User: I have a nanobody and its target, an integrase DNA-binding domain-containing protein from Rickettsia felis.

Target: MRKQPLYFNFTKNNLLKIEPPREKRTLYKDTKEKGLVLIVSYGGSKTFYLAQMVKDEYKRIKLGRFPDLPVEEARLMSTPVEK

Starting nanobody: QVQLVESGGGLVQPGGSLRLSCAASGSTSRIFTMGWYRQAPGKQRELVAHIFGSGSTRYADSVKGRFTISRDNAKNTVYLQMNSLKPEDTAVYYCNEQRRPTLSEIGRGSEPYESWGQGTQVTVSS

Computed backbone of the complex, before any changes:
Amino acid sequence: MRKQPLYFNFTKNNLLKIEPPREKRTLYKDTKEKGLVLIVSYGGSKTFYLAQMVKDEYKRIKLGRFPDLPVEEARLMSTPVEK
Amino acid sequence: QVQLVESGGGLVQPGGSLRLSCAASGSTSRIFTMGWYRQAPGKQRELVAHIFGSGSTRYADSVKGRFTISRDNAKNTVYLQMNSLKPEDTAVYYCNEQRRPTLSEIGRGSEPYESWGQGTQVTVSS
């Protein structure tokens, strides 16, 4: 298993510590904001997505790239407007 | 659905200042992030500054301390105050906005909407 847990509290410092994966991209999930995920690519880029189960299908929408989009703003962007 | 119009570009000497404006119109109520990007000839477009729905700001390292992004919500307008301009700041500057997704949009598999302005040229030359 990886050194970093796949499910943890997203903070600036915690996300900065994530090392690029050696083989394939790794998906991490935020404990604080349901549906907020971070995908870390082989090249080391860290991208926030909002993931939701919709009609038995798992869907993801790109939110923005860390650190240009900070954790706190990604969480706010993850809150549905119409709910 | 959102239209962005930039203004304020021009020719300026090194050390000078410019203020860019970006007026948003249309369906503006869901706008979450507004920002400025720039693209120099032969280079990729790069982030200059963001202002988020919370009012928080972020800047590229190359412009920190020289540029300030601000927003006038009553006018749906974002500004970029550029001070201590350098030749490497020469680029076309683009305004961008990104909206919050709704549950309906996620359910349909829609991408988060964003809009770009037409760009405004900034040239810093001695």

How does the nanobody sit?

Expert: Structures and binding outcomes here are a model's predictions, not measurements. Numbering runs sequentially along each chain, without an antibody scheme.

In CDR1, F32 rests against the target's helical E73, L76 and M77. In CDR2, F52 covers target L69, P70 and E73, while S54 and S56 hydrogen-bond to E73. Nanobody R58 and framework L47 meet target D68. CDR3 reaches the target's strands around I61 and its loop at T79 to V81.

User: Does F52M improve predicted binding?

Expert: No, it is predicted to be neither better nor worse, so the parent stays. Methionine covers target L69, P70 and E73 just as phenylalanine does, suggesting that a flexible hydrophobic chain can replace the ring.

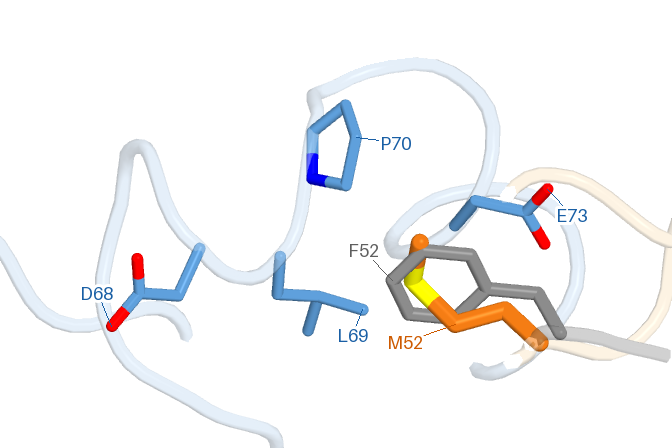
F52M beside target L69, P70 and E73, with the old side chain gray, the new one orange and target residues blue. In every panel, a dashed line is a polar contact in that particular model; the text goes by what most predictions agree on, which may be fewer bonds.

User: I need a binder at least as good as the parent. Does F52G/R58Q clear that bar?

Expert: No, it is predicted to fall short, and has no reliable pose. Glycine removes the ring covering target P70, while glutamine shortens and neutralizes the side chain that bonds to target P67's backbone and lies against D68. Either loss could matter.

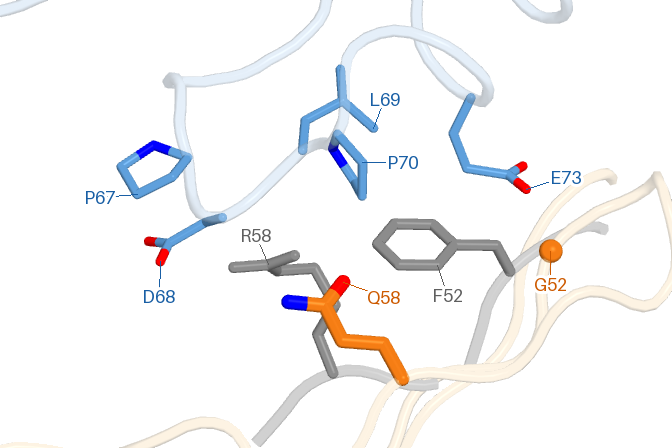
F52G/R58Q with target P67, D68, P70 and E73.

User: Up, down or flat: how does G53R affect predicted binding?

Expert: Up, and this candidate becomes the parent. The glycine only grazes target E73, and the arginine has no lasting contact, so the gain has no direct explanation. CDR3 adjusts: R100 adds a bond to target P80's backbone, L103 moves from target P80 to V54, and Q98 loses its bond to target L63.

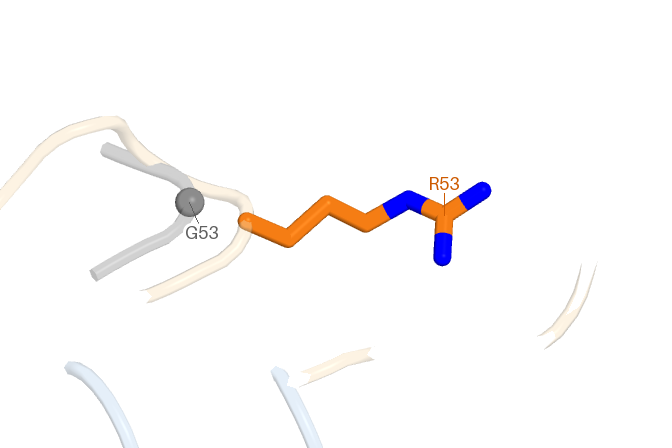
G53R, with no target residue close enough to draw.

User: Does F32L/F52Y reduce predicted affinity?

Expert: Yes, it reduces it in the model. In the parent, F32 touches target M77 and F52 covers L69, P70 and E73. Leucine is smaller and tyrosine adds a hydroxyl, but without a dependable pose their effects remain unclear.

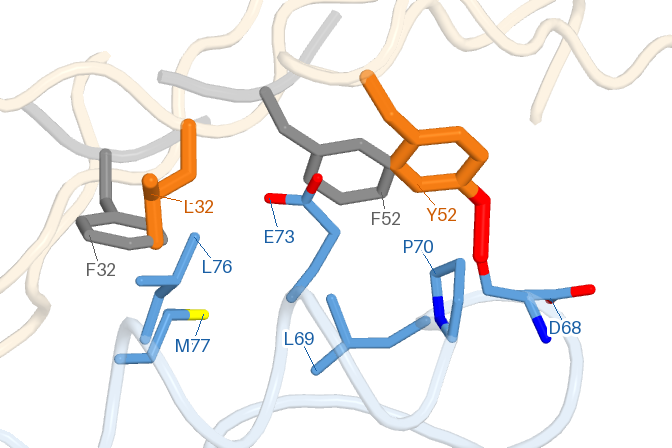
F32L/F52Y with target P70, E73, L76 and M77.

User: Is R100K/P101A an improvement?

Expert: No, predicted binding is about the same, and the parent stays. In CDR3, lysine bonds to the backbone of target L76 and T79, where arginine uses T79 and P80. Alanine trades proline's contact with target I61 for a backbone bond to V81, while nanobody L103 loses contacts. The gains and losses may cancel.

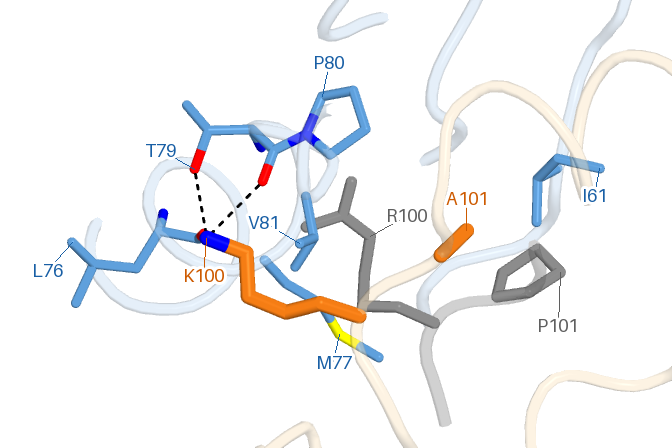
R100K/P101A with target I61, L76, T79, P80 and V81.

User: Does S56K/I106E at least match the parent?

Expert: No, it is predicted to fall far short, with no trustworthy pose. S56 gives up its hydroxyl bond to target E73. I106, in CDR3, sits against target V54, K59, I61 and V81, a mostly hydrophobic patch that probably suits glutamate poorly.

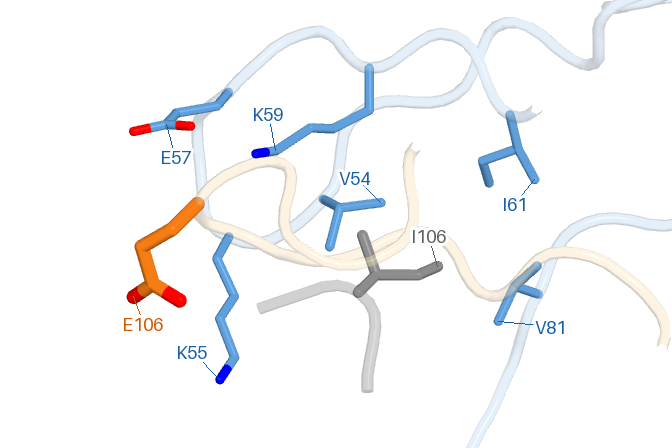
I106E laid onto the parent's pose, with target V54, K59, I61 and V81.

User: Up, down or flat for F32S/S56T?

Expert: Sharply down in the prediction, and the pose is uncertain. Serine cannot cover target M77 as phenylalanine does. Threonine keeps the hydroxyl that S56 offers target E73, so the lost hydrophobic bulk is the likelier cause, though the two are not separated.

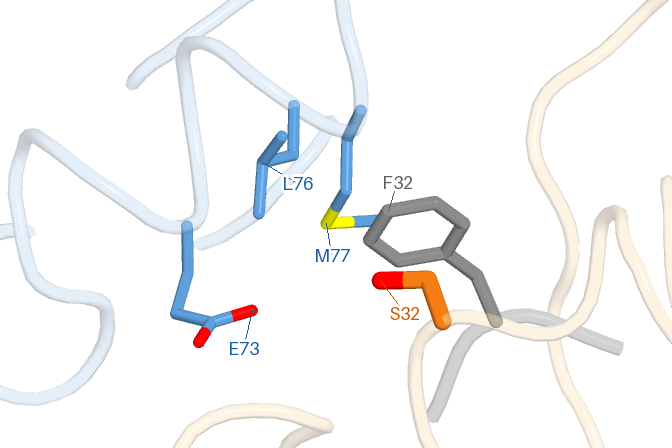
F32S with target E73, L76 and M77.

User: Does S54Y/R100S weaken binding?

Expert: Yes, the model has it much weaker and cannot place it reliably. Tyrosine may be too large to reproduce S54's bond to target E73, and serine is probably too short to reach the T79 and P80 backbone as R100 does.

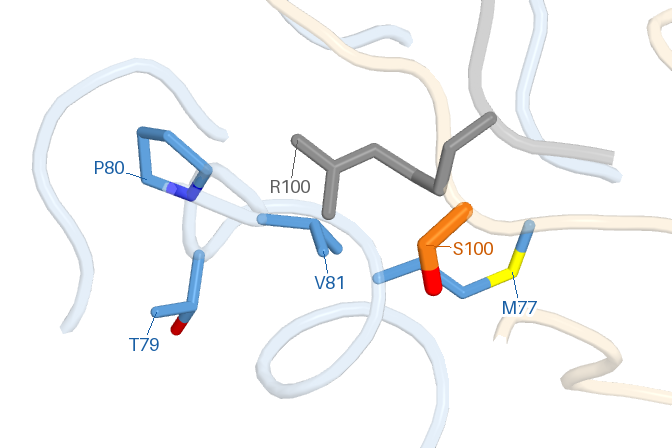
R100S with target M77, T79, P80 and V81.

User: Does F32L/T33I/F52Y represent an improvement?

Expert: Yes, a large predicted improvement, making it the parent. The pose shifts. L32 touches target E73, L76 and M77, where F32 touches only M77. I33 rests against target E73, while threonine has no steady contact. Y52 keeps target P70 and bonds to D68's backbone. Nanobody R58 gains a salt bridge to target D68, although S54 and S56 lose their bonds to E73.

F32L/F52Y alone fares worse on the same parent, so T33I makes the difference in this combination, perhaps by helping seat its neighbors against the helix.

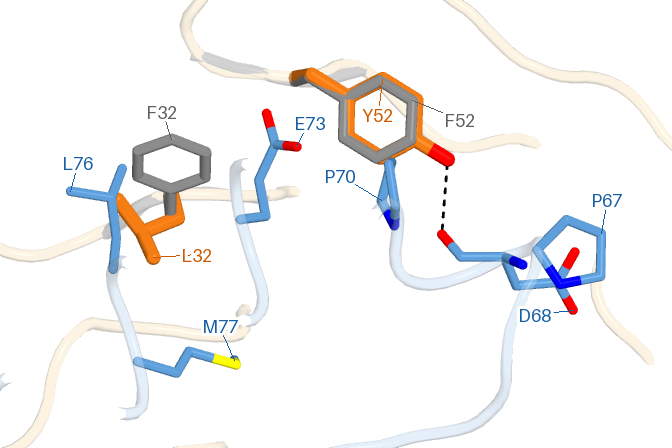
F32L/F52Y with target D68, P70, E73, L76 and M77, the old binder laid onto the new pose.

User: Does R99W/R100K hold the parent's level?

Expert: No, its predicted binding is far below it. R99 only brushes target M77, and tryptophan finds no stable contact. Lysine keeps bonds to target T79 but loses arginine's hold on L76. The pose shifts, breaking R58's salt bridge to target D68. R100K is tolerated alongside P101A in an earlier parent, so lysine may not be the main problem.

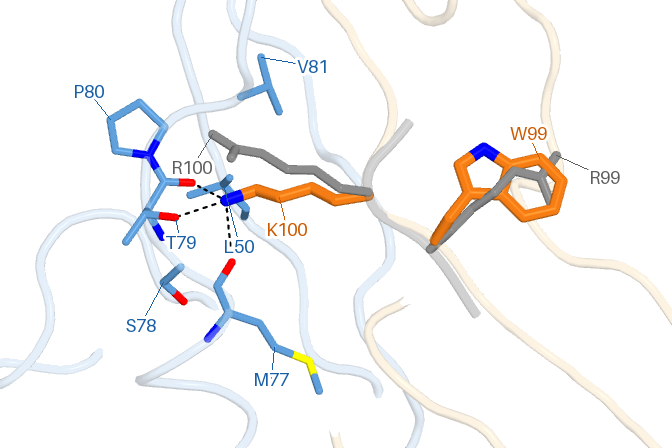
R99W/R100K with target M77, T79 and V81, the old binder laid onto the new pose.

User: Up, down or flat for P101K/I106V/G107F?

Expert: Far down, as modelled, with no dependable pose. The parent's P101 touches target M77 and shares a backbone bond with V81, I106 meets I61 and P80, and G107 skims V54 and K55. Replacing both proline and glycine could reshape CDR3, while valine shortens a hydrophobic contact.

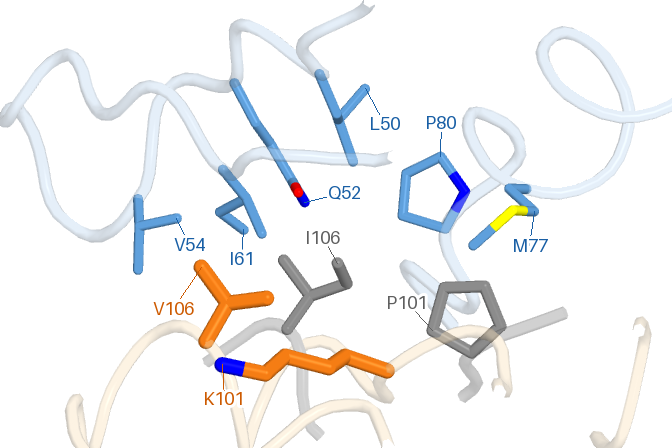
P101K/I106V with target I61, M77 and P80.

User: Does L32F/G107N/E111D lower affinity?

Expert: Yes, predicted affinity falls a long way. Phenylalanine keeps only target M77 of leucine's three helix contacts. N107, like glycine, hardly touches the target, and D111 loses a glancing contact with target I61. The pose shifts, restoring the serine bonds to target E73 but breaking the D68 salt bridge. Leucine may fit this arrangement better.

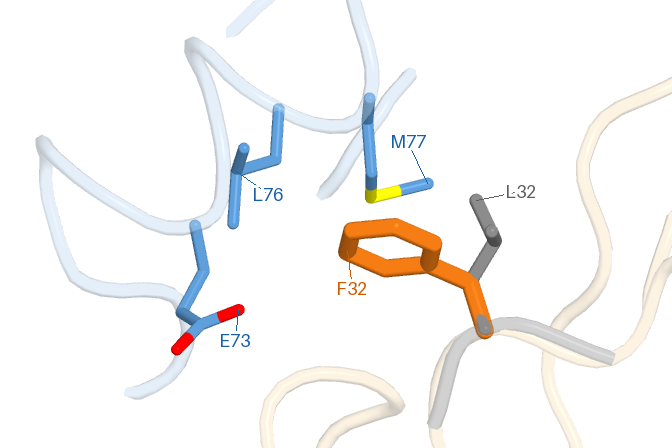
L32F with target E73, L76 and M77, the old binder laid onto the new pose.

User: Is T102V/I106T/P112M an improvement?

Expert: No, it is a large predicted regression, without a reliable pose. Valine removes the hydroxyl from T102, which touches target K83, and P112 has no steady contact to lose. Threonine at 106 is smaller and more polar, perhaps a poor match for target I61 and P80, but no substitution is isolated.

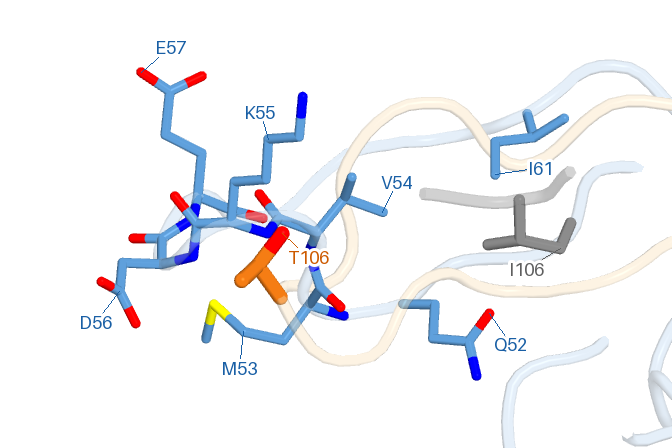
I106T laid onto the parent's pose, with target Q52, V54 and I61.

User: Does E111D alone meet the parent's standard?

Expert: Yes, it is predicted to match it, and the parent stays. The shorter acid loses a faint contact with target I61, which nanobody I106 also leaves. This points to L32F or G107N as the source of the earlier triple's decline.

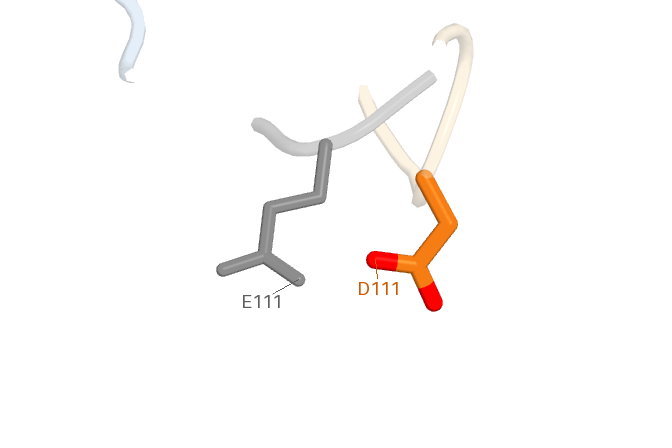
E111D, with no target residue close enough to draw.

User: Up, down or flat for I106R/Y113D?

Expert: Steeply down in the model, with the pose unresolved. I106 meets target I61 and P80, while Y113, also in CDR3, bonds to K62's backbone and lies against K62, L63 and M77. Both substitutions put charge at largely hydrophobic contacts, which is probably costly.

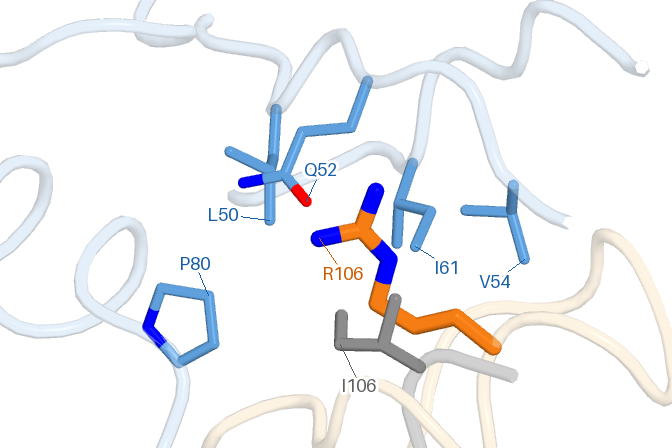
I106R with target L50, I61 and P80.

User: Does T102W/Y113W reduce affinity?

Expert: No, it raises predicted affinity, and this candidate becomes the parent. W102 spreads over target V81, E82 and K83, where threonine reaches only K83. W113 covers target I61 and L63, giving up tyrosine's contacts with K62 and M77. Nanobody I106 moves from target I61 to L50. The broad rings plausibly bury more surface, though neither earns the credit alone.

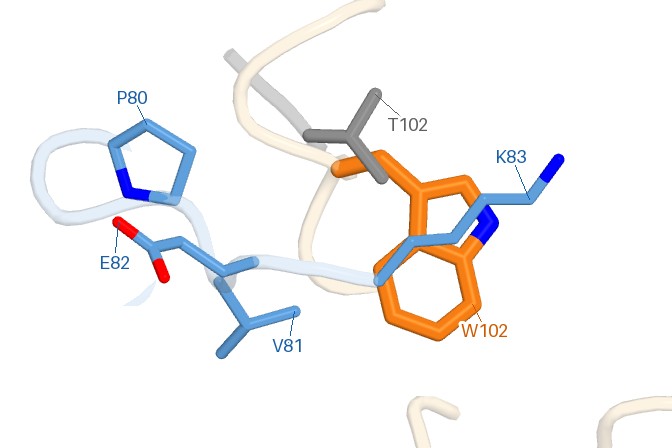
T102W with target V81, E82 and K83.

User: Which design comes out best overall?

Expert: The one carrying F32L/T33I/F52Y/G53R/T102W/Y113W. It is predicted to bind far better than the start, with moderate confidence in its interface.

Final nanobody: QVQLVESGGGLVQPGGSLRLSCAASGSTSRILIMGWYRQAPGKQRELVAHIYRSGSTRYADSVKGRFTISRDNAKNTVYLQMNSLKPEDTAVYYCNEQRRPWLSEIGRGSEPWESWGQGTQVTVSS

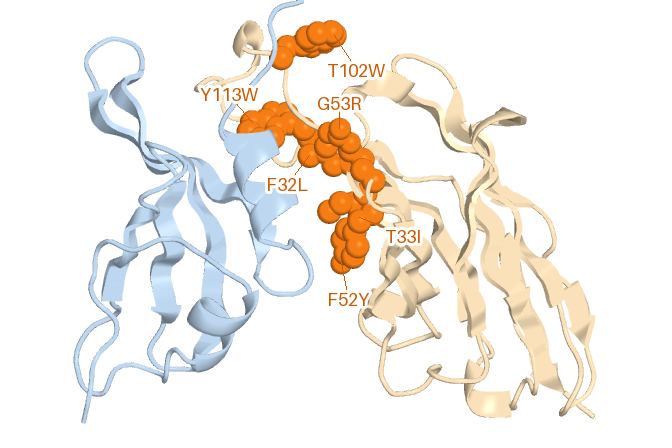
The final complex, with the target pale blue, the nanobody pale orange and side chains that differ from the start as orange spheres.

User: What does this target want from a binder?

Expert: The predictions favor aliphatic side chains, L32 together with I33, against the target's E73, L76 and M77 helix. Target D68 suits backbone hydrogen bonds from nanobody H50 and Y52, plus a salt bridge from R58. R53 helps without a clear contact.

In CDR3, they favor a long hydrogen-bond donor, R100, reaching target L76 and T79, with the backbone at 101 and 103 pairing with target V81. Hydrophobic bulk suits the rest: W102 over target V81 to K83, I106 against L50 and P80, and W113 against I61 and L63.

They argue against very small residues at nanobody positions 32, 52 and 100, shrinking or charging I106, and an acid at 113. Those warnings all come from combined substitutions, so each is tentative.